A nanobody against an HTH crp-type domain-containing protein

The surface covered by this nanobody ran along one helix of the target, an HTH crp-type domain-containing protein, and across the end of another helix and its adjoining loop. It mixed hydrophobic side chains with acidic and basic ones. All structures and binding outcomes here were computed rather than measured.

Target sequence: MEKSMLLEIVGDSIENRVIDFLIEGVGIDYTKKDIADNSGISRPTLYKIFPKLVKQNIIKTTRTIGRVQLYSINTENEKVKALLKLEEFLIKKSFEEIEIKPRLKI

Starting nanobody: QVQLVQSGGGLVQAGGSLRLSCAASVRTFIFNIMGWYRQAPGKQRELVADISLLGTTNYADSGKGRFTISRDNAKNTVYLQMNRLKPEDTAVYYCHALGRGKHIIEAWGQGTQVTVSS

Co-folded model of the target and the binder:
């Protein structure tokens, strides 16, 4: 399975898989089921770490649909901002490498 | 599939102003980097400006001090305010966006002509 550029730098931990998925989906909110499924972890495993991520304000609540709570990455959190800056650097570097190898045609 | 839809552009006299807009087709996916490139006839495409999700701007020397890039993340839209336009600013302007999925997600707008008459 392809590992994200961010995970290669910060390490492939359970918490970091969740953060990496949510950073990929900035501007989208998810159920806990969606977060577990897309992070490649079990729901019981997610439930063990999720309260800490919410308490640290890394993950925020967004809305409730029926009885289901939705969550997203908290872009106001300073740790999240630092990760987003790292993500920006990695994306720019990767794009520059693609432009060198393949020629862009407009 | 994500598309970038541009608006603005046109013909303007030297010294005038134009504002370019570019909106992504989706509102729930926010690109990490949005910006503008331009290409004049017979020239290589060049960066004009870009802006990060957190608002950090980067300007090419050719438009520095005259051009202002901004974005509205809620609308997934980027803007380029171009002031004190010169004939050498005449080009097709392309919106560009970069994000991450499993791969680098790249999108280009359709292009809009900016013509600055002397």
């Amino acid at each position: 399975m392809e590992k994200s550029m961010l995970l290669e730098i910060v390490g492939d931990s359970i918490e970091n898989r969740v953060i990496d998925f949510l950073i990929e989906g900035v501007g989208i909110d998810y159920t806990k089921k969606d977060i577990a499924d897309n992070s490649g972890i079990s729901r019981p495993t997610l439930y063990k770490i999720f309260p800490k991520l919410v308490k640290q304000n890394i993950i925020k609540t967004t809305r409730t649909i029926g009885r289901v709570q939705l969550y997203s990455i908290n872009t106001e959190n300073e740790k999240v901002k630092a990760l987003l800056k790292l993500e920006e650097f990695l994306i720019k570097k990767s794009f520059e490498e693609i432009e060198i190898k393949p020629r862009l045609k407009i | 599939q994500v598309q970038l839809v541009q608006s603005g552009g046109g013909l303007v006299q030297a010294g005038g102003s134009l504002r370019l807009s570019c909106a992504a087709s989706v509102r729930t996916f926010i690109f990490n980097i949005m910006g503008w490139y331009r290409q004049a006839p017979g020239k290589q495409r060049e960066l004009v400006a870009d802006i990060s999700l957190l608002g950090t701007t980067n300007y090419a020397d050719s438009g520095k001090g005259r051009f202002t890039i901004s974005r509205d993340n809620a609308k997934n839209t980027v803007y380029l305010q171009m002031n004190r336009l010169k004939p050498e600013d005449t080009a097709v302007y392309y919106c560009h966006a970069l994000g991450r999925g499993k791969h680098i997600i790249e999108a280009w707008g359709q292009g809009t002509q900016v013509t600055v008459s002397s």

Residues were numbered sequentially along each chain, without an antibody numbering scheme. Every swap was in the binder, and each mutant was built on and compared with the template, the best design up to that point.

1. G101R and K102G altered CDR3, where G101 had grazed target E24 and the backbone of K102 had hydrogen-bonded to it. The pair was expected to improve binding and became the template. R101 lay against E24 and bonded to its backbone, while G102 kept the existing bond, which needed no side chain. The added contact may have helped, but neither swap was tested alone.

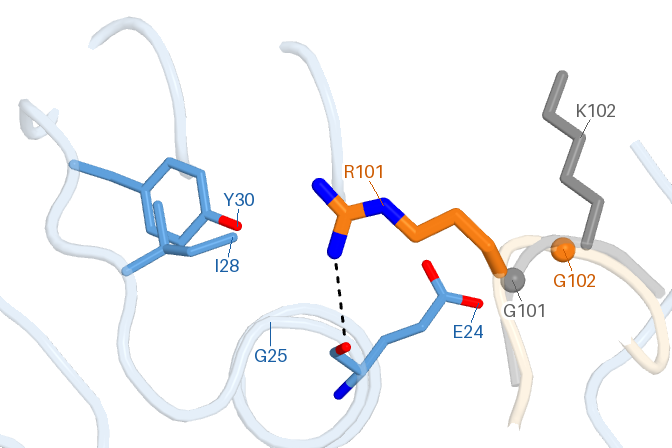
G101R and K102G near target E24, G25, I28 and Y30, with old side chains gray, new ones orange and target residues blue. Each close-up shows one of several predicted models, with close polar atoms joined by dashes; the text goes by what most predictions agree on, which may be fewer bonds.

2. N32K replaced a CDR1 asparagine that rested on target I91. Introducing it raised predicted binding, and it was carried forward. The lysine kept I91, reached V26, formed a salt bridge with E87 and hydrogen-bonded to the backbone of I23. Its long carbon chain and positive tip probably suited a site that was partly greasy and partly acidic.

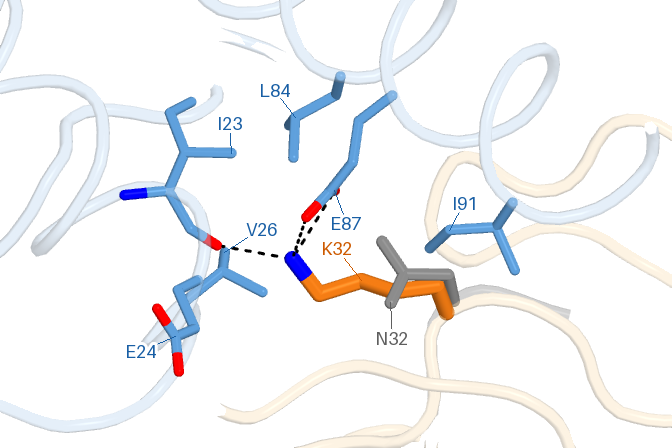
N32K among target I23, E24, V26, E87 and I91.

3. S52K and I104V changed a serine touching target E88 and an isoleucine touching M5, I91 and S94. The predicted outcome was a loss of affinity, so the template stood. K52 met E88 without forming a salt bridge, V104 lost S94, and binder I33 slipped off E88 and I91. Poorer packing along the helix was a plausible cause.

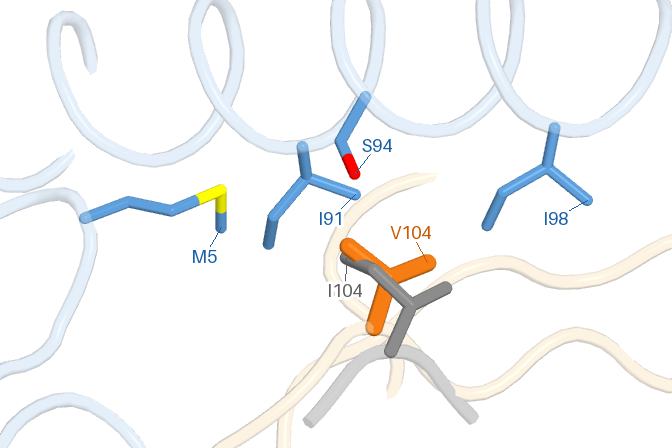
I104V beside target M5, I91, S94 and I98.

4. E106P replaced a CDR3 glutamate lying against target F95. The computed verdict was weaker binding, and the swap was dropped. Proline still touched F95, but binder I33 lost I91 and L54 lost K85. Its rigid backbone may have shifted how the whole nanobody sat.

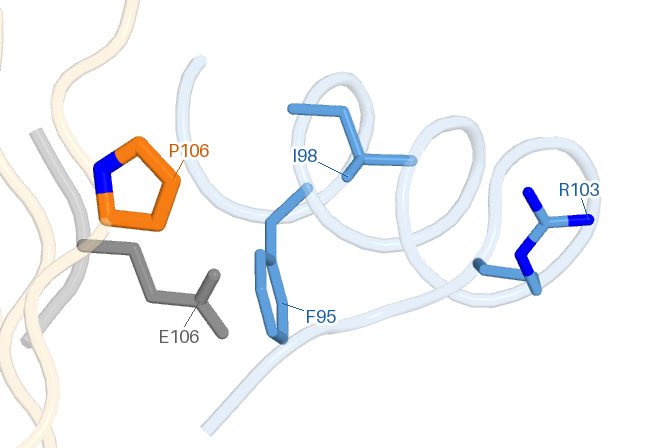
E106P near target F95, I98 and R103.

5. T28R and L53Y changed a threonine that only brushed target I28 and Y30, and a leucine resting on V26. This mutant was predicted to bind more tightly and became the template. R28 leaned on target I28 and hydrogen-bonded to the backbone of D29, despite nearing the like charge of R63. Y53 stayed on V26, and binder I30 gained I28. Fuller coverage of the target loop probably helped, though the credit could not be divided.

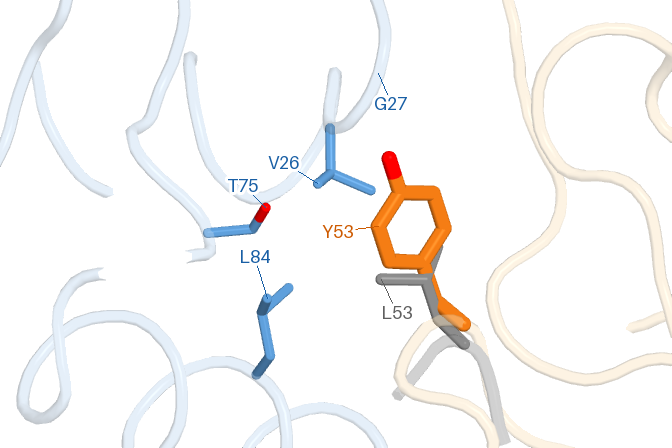
L53Y near target V26, G27, T75 and L84.

6. Y53I and R101G removed the ring on target V26 and an arginine that by now only skimmed E24. Together they greatly impaired modelled binding and were discarded. I53 still met V26 and G101 still skimmed E24, but binder R28 lost its hold on the target loop. That indirect loss may have contributed.

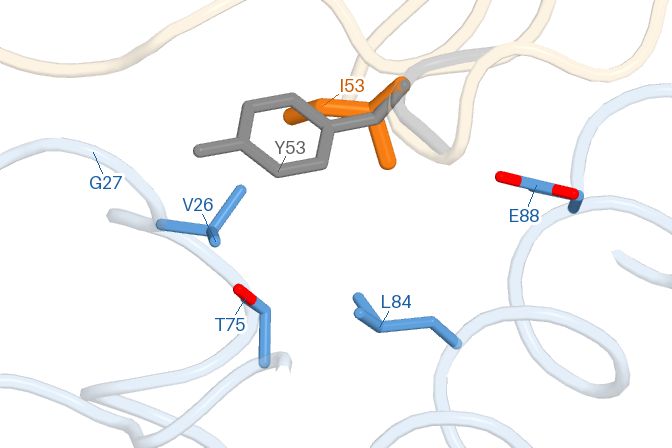
Y53I near target V26, G27, L84 and E88.

7. K32R and G102I changed the lysine bridging to target E87 and the glycine whose backbone bonded to E24. Binding was expected to weaken greatly, and neither was kept. R32 preserved the salt bridge and backbone bonds but lost V26. I102 gave up E24 for a contact with E2, and binder R28 left the loop. A bulky residue at 102 may have distorted the CDR3 turn.

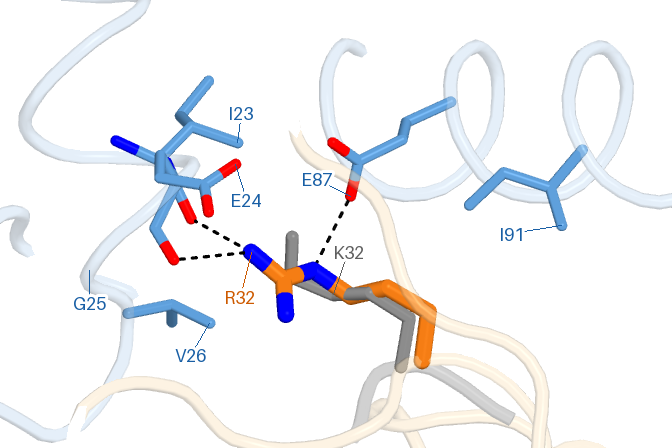
K32R among target I23, E24, V26, E87 and I91.

8. G99A and G102E replaced glycines that had, respectively, grazed target I91 and bonded to E24. Introducing them lowered predicted binding, so the template stayed. A99 found no steady partner, E102 traded E24 for M1, and R28 again lost the loop. Binder R101 gained a salt bridge with E24, but a new acid probably suited this acidic neighborhood poorly.

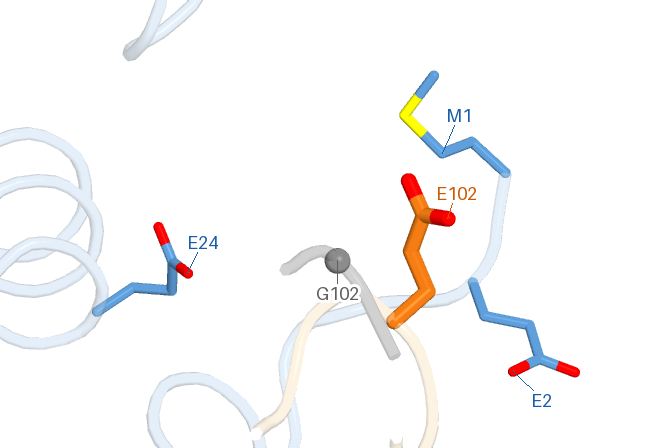
G102E near target M1, E2 and E24.

9. G102A and I104L changed that same E24-bonded glycine and the isoleucine then touching target M5 and S94. The predicted outcome was about the same affinity, and the template was retained. A102 exchanged E24 for a backbone hydrogen bond with M5, while L104 lay on S94 and F95. These modest swaps seemed to replace old contacts with comparable ones.

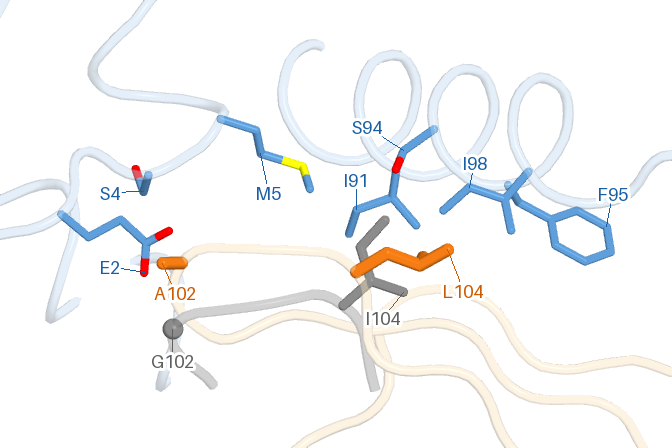
G102A and I104L near target E2, M5, S94 and F95.

10. L98T and I104V shortened a leucine on target I91 and F95 and the isoleucine on M5 and S94. The computed call was no real difference, and neither was adopted. T98 kept only F95, while V104 touched M5, I91 and F95, perhaps compensating. Valine's acceptance here cast suspicion on S52K in mutant 3, without proving it responsible.

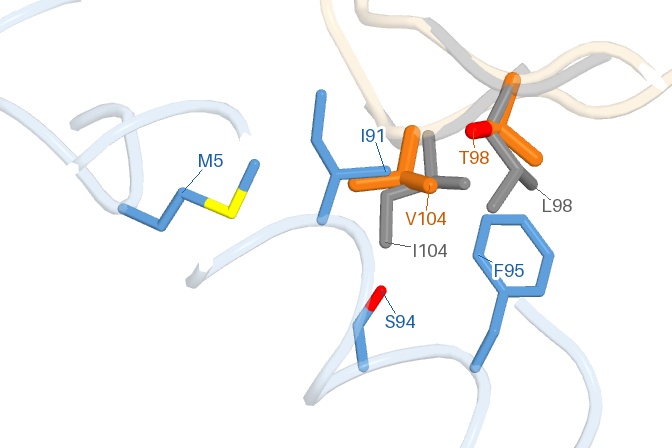
L98T and I104V against target M5, I91, S94 and F95.

11. I33F and L54N changed an isoleucine contacting target E88, I91 and K92 and a leucine contacting K81, L84 and K85. The resulting binder was predicted to be looser and was set aside. F33 kept the same partners, whereas N54 made only glancing contact with K85 and E88. The likelier cost was losing leucine's hydrophobic fit against L84 and the lysines' carbon chains.

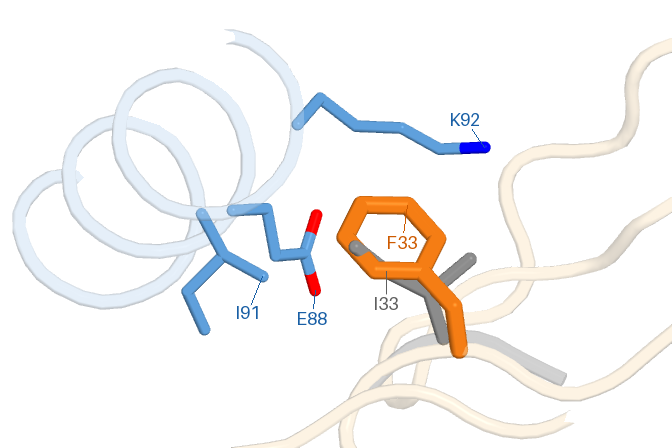
I33F against target E88, I91 and K92.

12. R28Y and G99K replaced the arginine holding target I28 and D29 and the glycine near I91. They impaired modelled binding and were not kept. Y28 merely brushed the loop. K99 formed a salt bridge with E24, but binder G102 lost its bond to E24 and R100 its bond to the D20 backbone. The new charge pair apparently could not repay these losses.

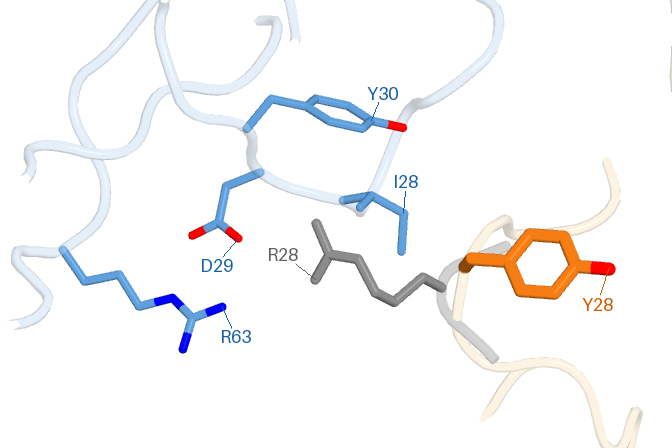
R28Y near target I28, D29, Y30 and R63.

13. Y53H and G102R changed the tyrosine on target V26 and the glycine bonded to E24. Binding was expected to be far weaker, and the template stood. The mutant could not be placed reliably on the target, so no contacts were available to explain the result.

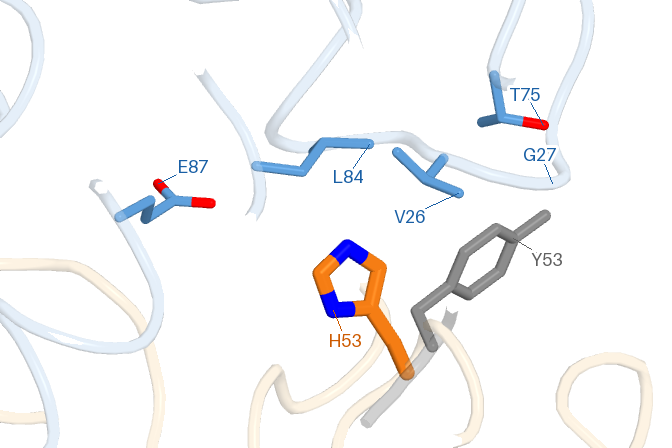
Y53H with target V26, G27, T75, L84 and E87.

14. D50E and G99M changed the aspartate salt-bridged to target K92 and the glycine grazing I91. Introducing them lowered predicted binding, and both were dropped. E50 kept the bridge, M99 found no lasting contact, and binder R28 left the loop. Every mutant with a side chain at 99 had fared worse, hinting that CDR3 needed glycine's flexibility there, although each carried another swap.

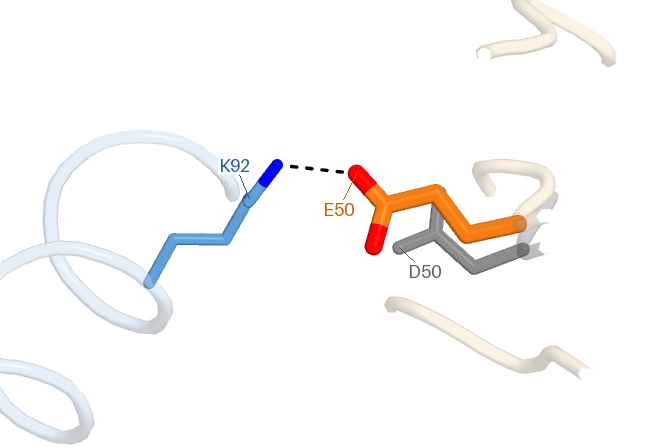
D50E beside target K92.

15. Y53T and R101K replaced the tyrosine on target V26 and the arginine at the edge of E24. The predicted outcome was a large loss of affinity, leaving the template unchanged. T53 still touched V26, K101 stayed peripheral, and binder I30 moved from G27 to V26. These small shifts did not explain so large a drop, though it recalled the other mutants that gave up Y53.

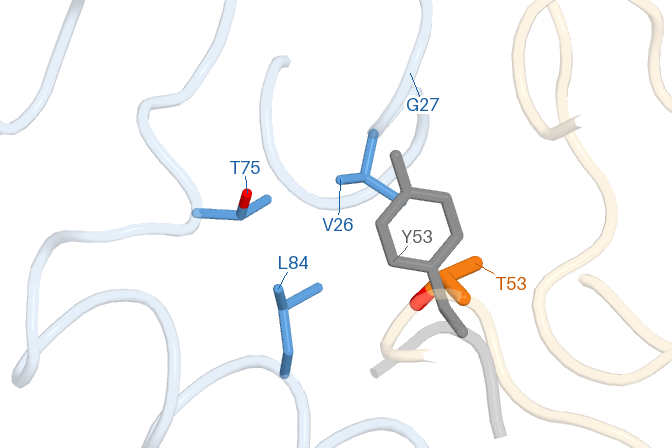
Y53T near target V26, G27, T75 and L84.

16. F29H and I33L changed a phenylalanine with faint contact to target I28 and the isoleucine spanning E88, I91 and K92. The computed verdict was weaker binding, so neither stayed. H29 had no steady partner, L33 kept only K92, and R28 lost the loop. Leucine's different branching may have fitted the helix less well, or H29 may have unsettled CDR1.

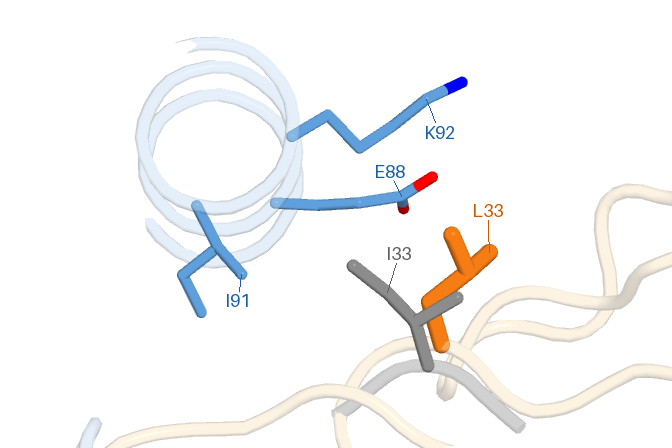
I33L near target E88, I91 and K92.

17. F29G and H103Q replaced residues that only just reached target I28 and E2, respectively. This mutant was predicted to bind more loosely and was discarded. Both new residues remained marginal, but binder R28 lost its bond to D29 and I30 lost G27. F29 may therefore have supported the shape of CDR1 more than it bound the target.

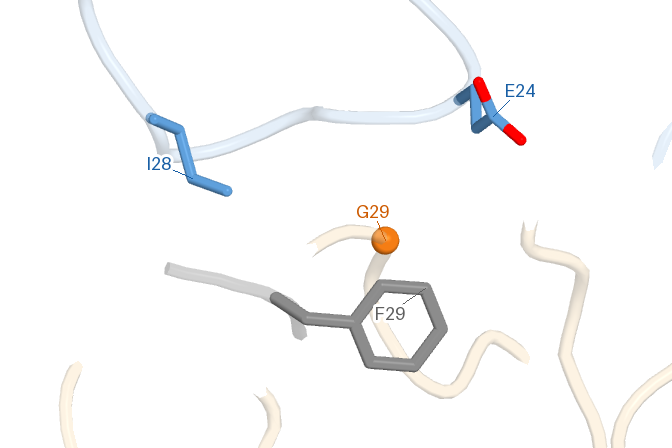
F29G near target E24 and I28.

18. R100L removed an arginine that hydrogen-bonded to target S4 and the D20 backbone and formed salt bridges with D20, E24 and E87. The swap hardly moved modelled binding, and the template was retained. Leucine lost those polar bonds but nestled against E24, E87 and I91. Salt bridges carry a cost in displaced water, so hydrophobic packing may have been worth about as much.

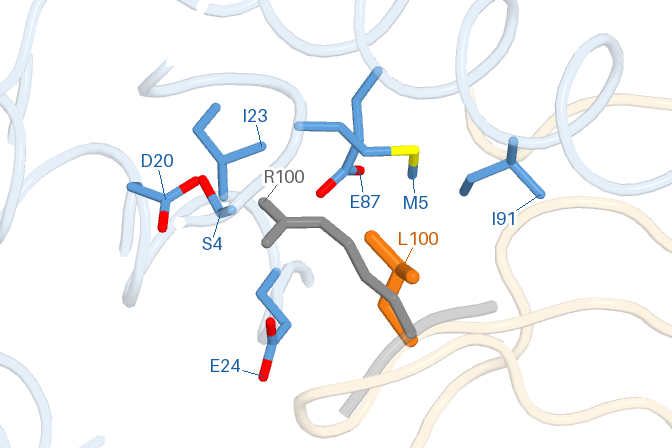
R100L among target S4, D20, E24, E87 and I91.

The best design overall was mutant 5, which carried T28R, N32K, L53Y, G101R and K102G. It was predicted to bind far better than the starting nanobody, and its interface was modelled with confidence.

Final nanobody: QVQLVQSGGGLVQAGGSLRLSCAASVRRFIFKIMGWYRQAPGKQRELVADISYLGTTNYADSGKGRFTISRDNAKNTVYLQMNRLKPEDTAVYYCHALGRRGHIIEAWGQGTQVTVSS

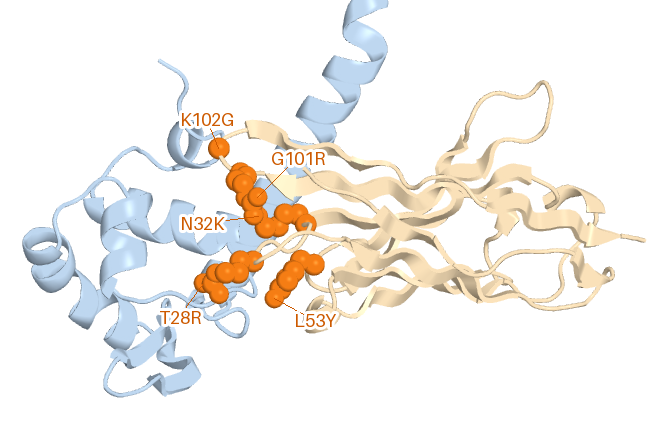
The final complex, with the target pale blue, the binder pale orange and side chains that differ from the start as orange spheres.

On the target's helix, the predictions favored hydrophobic cover: binder I33 over E88, I91 and K92, L54 over K81, L84 and K85, and L98, beside H96, over F95. An acid at binder position 50 paired with K92. The clearest single gain came from lysine at 32, which joined target E87 to the backbone near I23. At the target loop, the favored arrangement had R28 on I28 and D29, I30 on G27 and I28, and Y53 on V26, with a small residue at 102 and arginine at 101 near E24. Position 100 accepted arginine or leucine, and 104 appeared to tolerate similar aliphatic residues.

The predictions argued against proline at 106. Less firmly, because the swaps came in pairs, they disfavored side chains at 99, bulky or charged residues at 102, a small polar residue at 54, and replacing F29, I33 or Y53. Above all, they favored keeping CDR1 seated on the target loop, a contact that many of the weaker mutants lost even when their swaps lay elsewhere.